# Shaping an antibody against a nuclear transport factor 2 family protein

The target, a bacterial nuclear transport factor 2 family protein: MSDTTTDALREITEARAIEILKAKYFRLLDTKQWDAWRALFTDDFEGTYEGPHPDIQFSSADEMVAMNRKMLADASTVHHGHTPEIDLTGADTATGIWAMVDIVKLGDGFTGYGHYHDEYRKVNGEWKIAKTHLRRTVVEPGTPREA

The starting antibody Fv: VH: QVQLQQSDAELVKPGASVKISCKASGYSITGLRIHWAKQKPEQGLEWIGYIDFKDGDTKYNEKFKGKATLTADKSSSTAYMQLNSLTSEDSAVYFCKRGFNEHWGQGTTLTVSS VL: DIQMTQSPASLSVSVGETVTITCRASENIGFFVAWYQQKQGKSPQLLVYASDILADGVPSRFSGSGSGTQYSLKINSLQSEDFGSYYCQHAKGFWWTFGGGTRLEIK

Computed backbone of the complex, before any changes:
């Protein structure tokens, strides 16, 4: 009983911490707080983004920040994640699959729908994003201004 | 670090078919599209098309519809390109490539000799 | 189809010179343009992507620029290892188109 209760409490507490981490990922990206956004990632981070832009592989967090800073400098964005499947795979490791929607107002813009496939690592007691793969399964073109 | 290893050079007769492979290795290797390009000797690059590992989605340059068929095997992280009804115009080096900012495969030389 | 018109087709220059290679798109393609260097018998090597982002490990004497329909690759203080062929590529979404290439030769 108490071992099962302790395990359940750990799962709830750690999952909530990871949810907060991912919420910061979305907010800081959308508000272009690049230094704070960078701090969410491990030093050995790898990232992958699928379209509608070309598929892009990031071999570091610095590369991902530089690319996003350049690509989104004149864009307005909204990134929302929801209904996560979080799995605590070890004491300091976890995975998450997030349903997501994003709106990117850059040029014609687009609305994307898909999933983030993330890996997390706890570093000095703090969860960070070690790997992310954004796969968009549905992409809609941006909406023209109302006529 | 993702690496793309292509199959060995092929020497084939006109009218035959050939299947060229592109094996991906490294982190997150099956989540992106694999693109293919053709380069005839001392000439430029032509885009053939792509395949998506996850669902088998493909797109082809119109020039290569009917000539090339792209497939993928997710379990082996290998993409394939089959070229049909070969002629001397198909003699070229064929490259595979993953994402926009990724490295190319080493190329597979196809020689169609009558 | 989007066409990429690359110029010049060839260029004869000396070590130390600055060269500019251009690509013109048949329509507005944004900034998803890449530049490659290709040595004889080798695969193309990425130099620049997203019009002006230098790929990892590429010397700073290379730079890219442009958007819309006009794109350039610039090589400052050309080195002996820079001779070879250069290609631009557009990647609008998942569709790819290559420029015709530029052969850079020693004068």
């Amino acid at each position: 009983m108490s071992d099962t209760t302790t395990d359940a409490l750990r799962e709830i507490t750690e999952a909530r911490a990871i949810e907060i981490l991912k919420a910061k990922y979305f907010r800081l990206l959308d508000t272009k707080q690049w230094d704070a956004w960078r701090a969410l990632f491990t030093d050995d981070f790898e990232g992958t983004y699928e379209g509608p832009h070309p598929d892009i592989q990031f071999s570091s967090a610095d590369e991902m920040v530089a690319m996003n800073r350049k690509m989104l400098a004149d864009a307005s964005t909204v990134h929302h994640g929801h209904t996560p499947e979080i799995d605590l795979t070890g004491a300091d490791t976890a995975t998450g699959i997030w349903a997501m929607v994003d709106i990117v107002k850059l040029g014609d813009g687009f609305t994307g729908y898909g999933h983030y496939h993330d890996e997390y690592r706890k570093v000095n007691g703090e969860w960070k994003i070690a790997k992310t793969h954004l796969r968009r399964t549905v992409v809609e073109p941006g909406t023209p201004r109302e006529a | 670090q993702v690496q793309l290893q292509q199959s060995d050079a092929e020497l084939v007769k006109p009218g035959a078919s050939v299947k060229i492979s592109c094996k991906a290795s490294g982190y997150s290797i099956t989540g992106l599209r694999i693109h293919w390009a053709k380069q005839k000797p001392e000439q430029g690059l032509e885009w053939i098309g792509y395949i998506d590992f996850k669902d088998g989605d493909t797109k082809y340059n119109e020039k290569f519809k009917g000539k090339a068929t792209l497939t993928a095997d997710k379990s082996s992280s290998t993409a394939y390109m089959q070229l049909n009804s070969l002629t001397s115009e198909d003699s070229a080096v064929y490259f595979c490539k993953r994402g926009f900012n990724e490295h190319w495969g080493q190329g597979t030389t196809l020689t169609v000799s009558s | 189809d989007i066409q990429m018109t690359q110029s010049p087709a060839s260029l004869s220059v000396s070590v130390g010179e600055t060269v500019t290679i251009t690509c013109r798109a048949s329509e507005n393609i944004g900034f998803f343009v890449a530049w490659y260097q290709q040595k004889q018998g080798k695969s193309p090597q990425l130099l620049v992507y997203a019009s002006d982002i230098l790929a990892d490990g590429v010397p700073s004497r290379f730079s890219g620029s442009g958007s819309g329909t006009q794109y350039s690759l610039k090589i400052n203080s050309l080195q002996s290892e820079d001779f070879g062929s250069y290609y631009c590529q557009h990647a609008k979404g998942f569709w790819w188109t290559f420029g015709g290439g530029t052969r850079l030769e020693i004068k």

The site centers on the target's Gly51 to Asp55 loop. Nearby strands carry Thr48, Glu50, Gln57 and Arg135, while a helix presents Glu63, Met67, Lys70 and Met71. HC and LC mark the antibody's heavy and light chains, each numbered sequentially; residues without a chain label belong to the target.

All structures and binding effects here are model predictions, and experiments might show something different.

## The heavy-chain loops

What does HC L32V + D52M do to the starting design?

Prediction: The pair is computed to be unfavorable. In the original, HC Leu32 rests on Thr48 and Asp55, while HC Asp52 pairs with Arg135 but sits near the like-charged Glu50. The variant cannot be placed reliably, so neither mutation can be singled out.

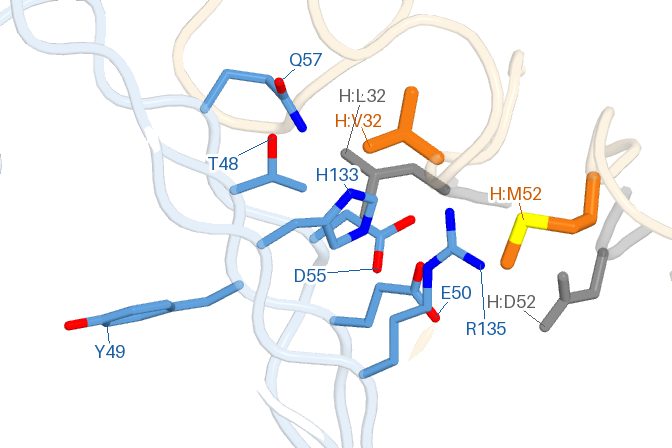
HC L32V + D52M near Thr48, Glu50, Asp55 and Arg135, with old side chains gray, new ones orange and target residues blue. The close-ups each come from a single predicted structure, whose polar contacts are dashed; the text goes by what most predictions agree on, which may be fewer bonds.

How does HC S28W, in CDR-H1, fare?

Prediction: It is computed to be unfavorable. HC Ser28 has no lasting contact to lose, yet tryptophan leaves the binding mode uncertain. The contacts do not reveal why.

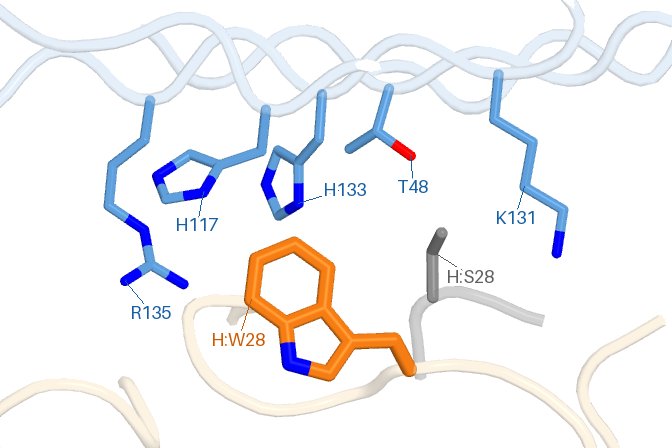
HC S28W near Lys131, His133 and Arg135.

What happens with HC L32I + N101D?

Prediction: This variant is computed to be strongly unfavorable, and its placement is unreliable. Isoleucine moves the branch point of the side chain that lay on Thr48 and Asp55. Aspartate puts a charge where HC Asn101 hydrogen-bonds to the Gln57 backbone. Either could be responsible.

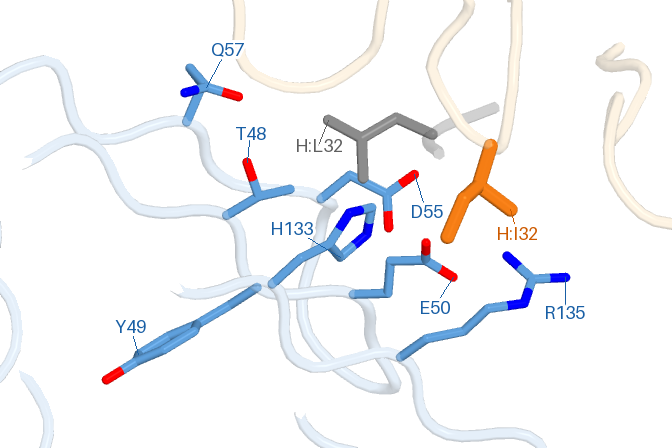
HC L32I near Thr48 and Asp55, with the variant overlaid on the earlier pose.

## Around CDR-H1 and CDR-L1

What comes of HC S28R + LC F32W?

Prediction: Together they are computed to be favorable. Unlike serine, HC Arg28 reaches Glu46 for a salt bridge, and it makes a backbone hydrogen bond to Lys131. Its neighbor HC Ile29 settles against Gly47, Thr48 and Lys131. LC Trp32 keeps the phenylalanine's contact with Pro54 while trading His53 and Met71 for Ile56 and Met67.

Charge pairing and a broader ring on nonpolar surface may both help. This variant becomes the working design.

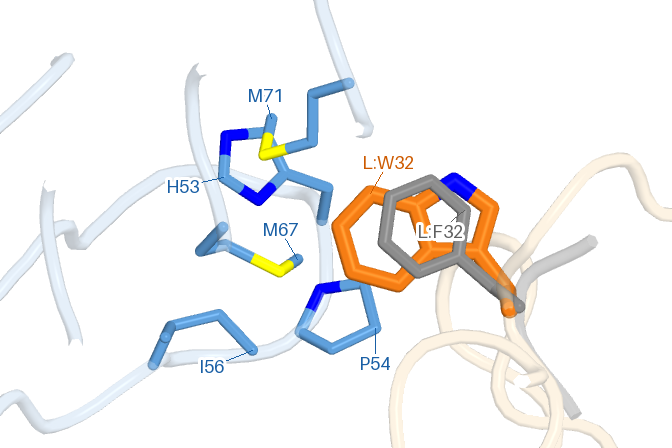
LC F32W among His53, Pro54, Ile56, Met67 and Met71.

How does HC I29D + G99A compare?

Prediction: The combination is computed to be strongly favorable. HC Ile29 lay against Gly47, Thr48, Lys131 and His133, a largely polar patch. Aspartate instead hydrogen-bonds to Thr48 and His133, which probably suits that surface better. In CDR-H3, HC Gly99 only grazed Asp55, whereas alanine fits against Asp55, Ile56 and Gln57.

HC Arg28 loses its backbone bond, and HC Lys54 sits near the like-charged Arg135. Both mutations nonetheless enter the working design.

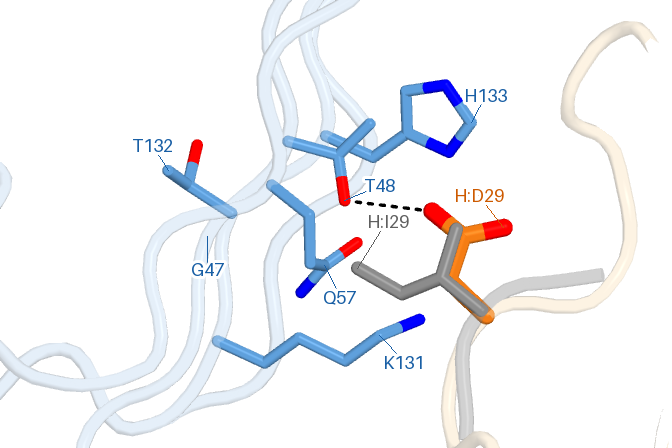
HC I29D beside Thr48, Lys131 and His133.

Does HC G31D + LC F31M make a difference?

Prediction: It is computed to be about neutral. HC Gly31 brushes Glu50, and aspartate adds only glancing contact with His133 and Arg135. LC Met31 retains the phenylalanine's contact with Met71 but not Lys70. The working design stays as it is.

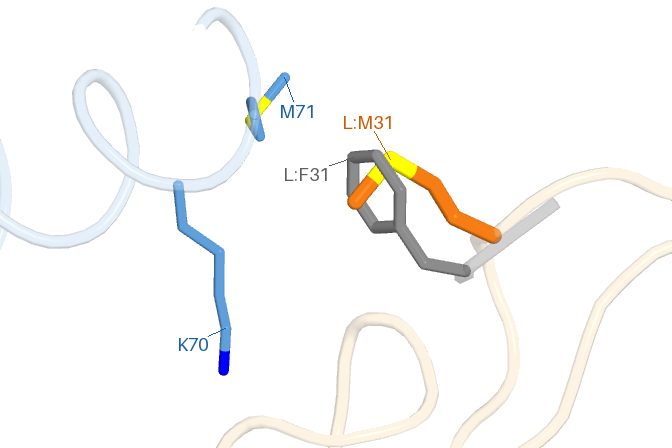
LC F31M beside Lys70 and Met71.

What about LC G30Y?

Prediction: This single mutation is computed to be favorable. Glycine makes no stable contact here, whereas tyrosine lies against Leu106 and Gly107 in another target loop. The ring likely helps by covering additional nonpolar surface, and it joins the working design.

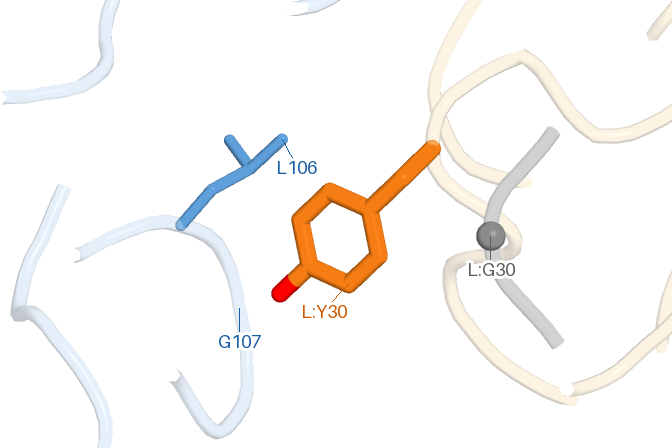
LC G30Y beside Leu106 and Gly107.

What follows from HC R28E + R98M?

Prediction: The result is computed to be unfavorable. HC Arg28 by now pairs with both Glu46 and Glu119, and glutamate exchanges these for a salt bridge to Lys131. HC Asp29 loses its own bridge to that lysine and both hydrogen bonds, perhaps because adjacent acids compete. Methionine also gives up the hydrogen bond from HC Arg98 to Gln57. Neither mutation is kept.

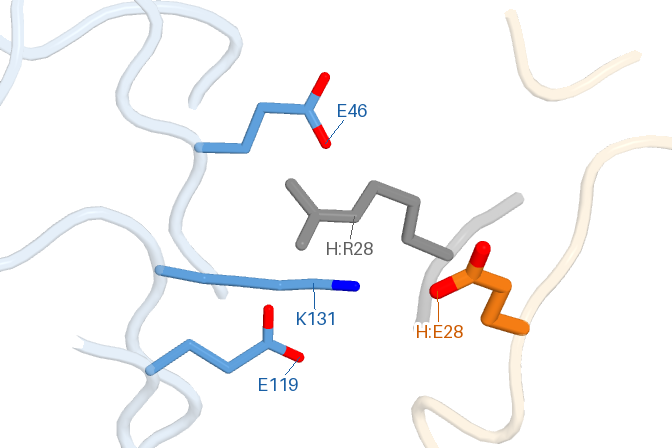
HC R28E near Glu46, Glu119 and Lys131.

How do two tyrosines, HC L32Y + LC F31Y, perform?

Prediction: They are computed to be strongly unfavorable. LC Tyr31 preserves the contacts with Lys70 and Met71, but HC Tyr32 loses leucine's hold on Thr48, Glu50 and Asp55. The backbone bond from HC Arg33 to Asp55 goes too, as does some LC packing on the helix.

All three variants replacing HC Leu32 fare worse, suggesting that its shape matters, although each carries a second mutation.

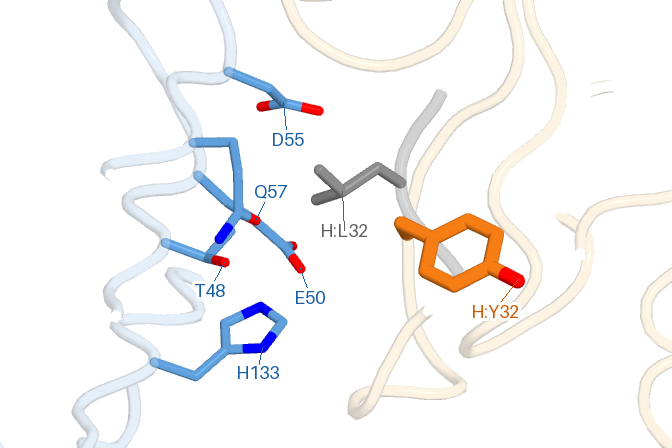
HC L32Y near Thr48, Glu50 and Asp55.

## CDR-L2 and the surrounding loops

What is the effect of LC I53W?

Prediction: Tryptophan is computed to be unfavorable. It keeps isoleucine's contacts with Ala66 and Met67 and adds Lys70. However, LC Tyr49 stops packing against Glu63, and HC Asp52 ends up near the like-charged Glu50. The bulky ring may shift how the antibody sits, so isoleucine stays.

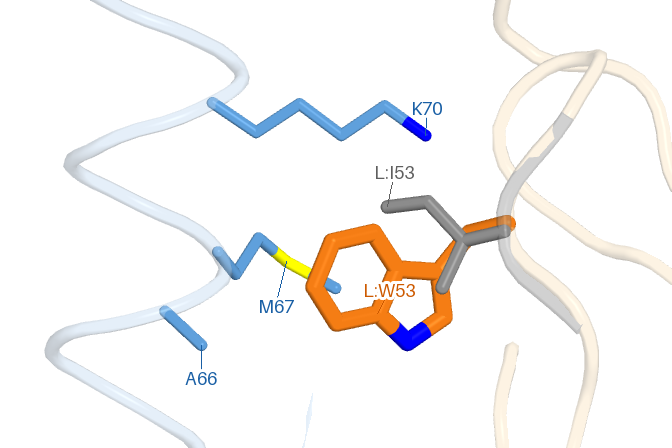
LC I53W beside Ala66, Met67 and Lys70, with the earlier binder overlaid on the variant's pose.

Where does HC R28T + LC G93S lead?

Prediction: The net effect is computed to be roughly neutral. Threonine gives up both of the arginine's salt bridges, and HC Asp29 loses its bonds to Thr48 and Lys131. In CDR-L3, serine turns glycine's faint contact into packing and hydrogen bonds with Pro52. Gains and losses may cancel, and the working design is unchanged.

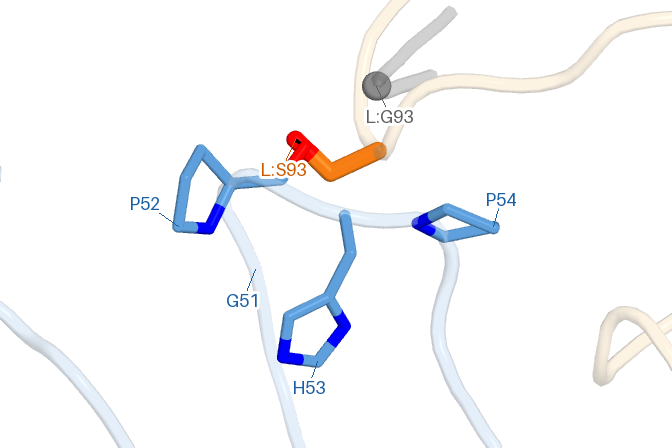
LC G93S beside Gly51, Pro52, His53 and Pro54.

What if two acids are replaced, in HC D29Q + LC D52A?

Prediction: This is computed to be strongly unfavorable. HC Asp29 bonded to Thr48, His133 and Lys131, and LC Asp52 paired with Lys70. Neither replacement holds a contact, and the antibody docks differently. The two charges may help fix its orientation.

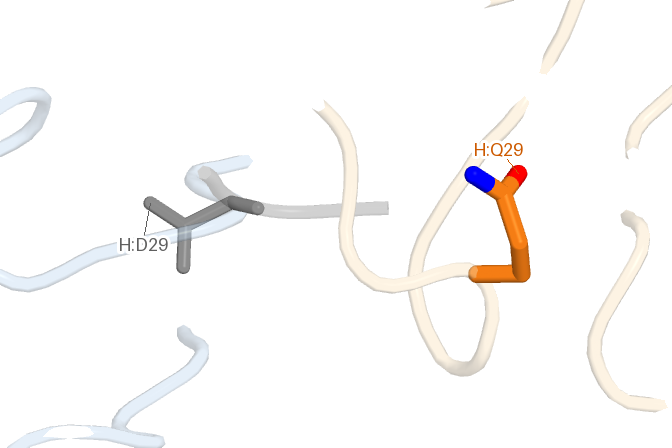
HC D29Q, with the earlier binder overlaid on the variant's pose.

How does LC F31I + D52L turn out?

Prediction: It is computed to be strongly unfavorable. The ring on Lys70 and Met71 and the salt bridge to Lys70 both disappear, and the new side chains merely skim Leu106. LC Tyr30 also loses Gly107, and LC Trp32 loses Ile56. Hydrophobicity alone seems insufficient beside this helix.

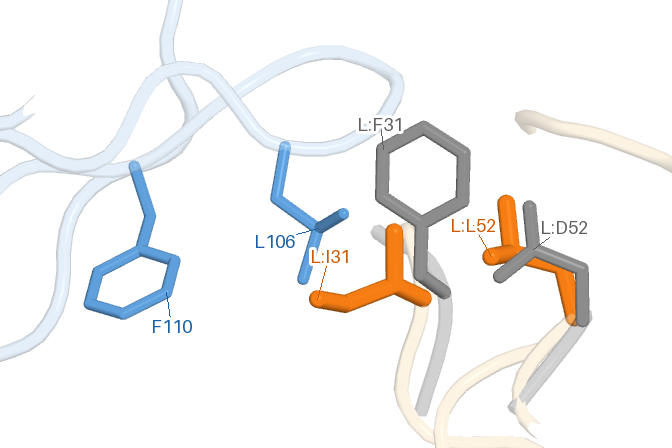
LC F31I + D52L near Leu106 and Phe110, with the earlier binder overlaid on the variant's pose.

## CDR-H3 and CDR-H1

What does HC R98H + F100T bring?

Prediction: The variant is computed to be strongly unfavorable, with no dependable placement. HC Arg98 bonded to Gln57, while HC Phe100 covered Pro54 and Ile56 and paired backbones with Asp55. Shorter side chains probably cannot supply the same reach and coverage, though their separate effects are unknown.

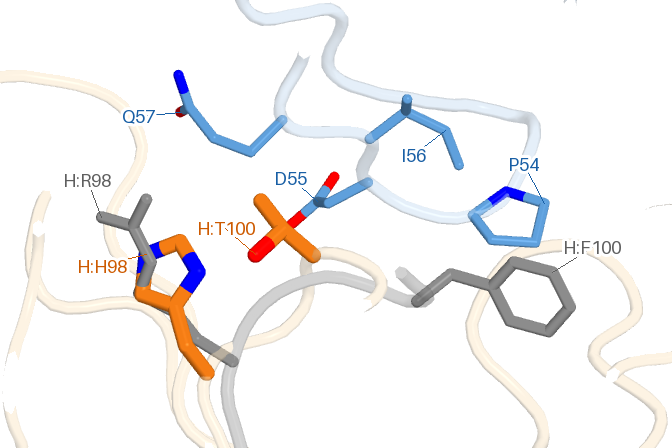
HC R98H + F100T near Pro54, Asp55, Ile56 and Gln57, with the variant overlaid on the earlier pose.

What does HC D29I, restoring the original residue, do?

Prediction: The reversion is computed to be unfavorable. The bonds to Thr48, His133 and Lys131 vanish, isoleucine finds no stable partner, and the pose changes. Because this mutation stands alone, it shows that aspartate itself contributes in the model.

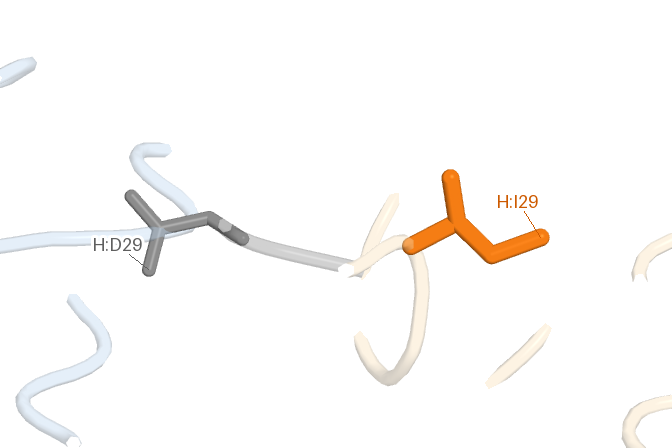
HC D29I, with the earlier binder overlaid on the variant's pose.

## The whole interface

The best design carries HC S28R + I29D + G99A and LC G30Y + F32W. It is computed to be far more favorable than the start, with a confidently modelled interface.

Its sequence: VH: QVQLQQSDAELVKPGASVKISCKASGYRDTGLRIHWAKQKPEQGLEWIGYIDFKDGDTKYNEKFKGKATLTADKSSSTAYMQLNSLTSEDSAVYFCKRAFNEHWGQGTTLTVSS VL: DIQMTQSPASLSVSVGETVTITCRASENIYFWVAWYQQKQGKSPQLLVYASDILADGVPSRFSGSGSGTQYSLKINSLQSEDFGSYYCQHAKGFWWTFGGGTRLEIK

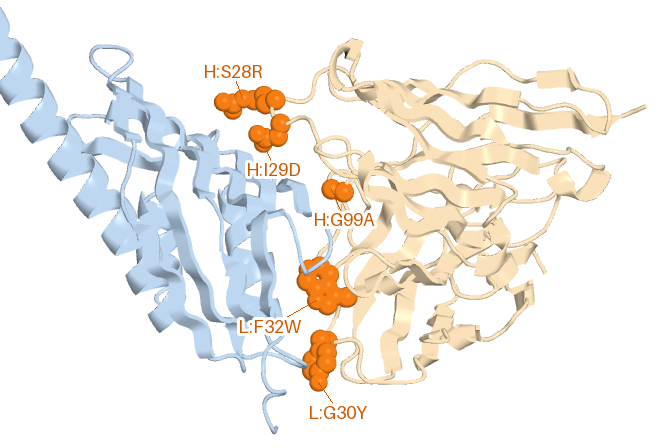
The final complex, with the target pale blue, the antibody pale orange and mutated side chains as orange spheres.

Along the target's strands, the predictions favor polar partners, especially aspartate at HC 29 for Thr48, Lys131 and His133. Arginine at HC 28 suits Glu46 and Glu119, though it appears less essential.

Around the central loop, they favor close packing from leucine at HC 32, alanine at HC 99 and aromatic rings at HC 100 and LC 32, with HC Arg98 and HC Asn101 bonding to Gln57. Toward the helix and Leu106, they favor aspartate at LC 52 for Lys70, isoleucine at LC 53 and tyrosine at LC 30. Of these preferences, only HC 29, LC 30 and LC 53 rest on single mutations.

The predictions discourage tryptophan at HC 28 or LC 53 and uncharged replacements at HC 29. More tentatively, they argue against reshaping HC Leu32, shortening HC Arg98 and HC Phe100, or removing the acid that faces Lys70.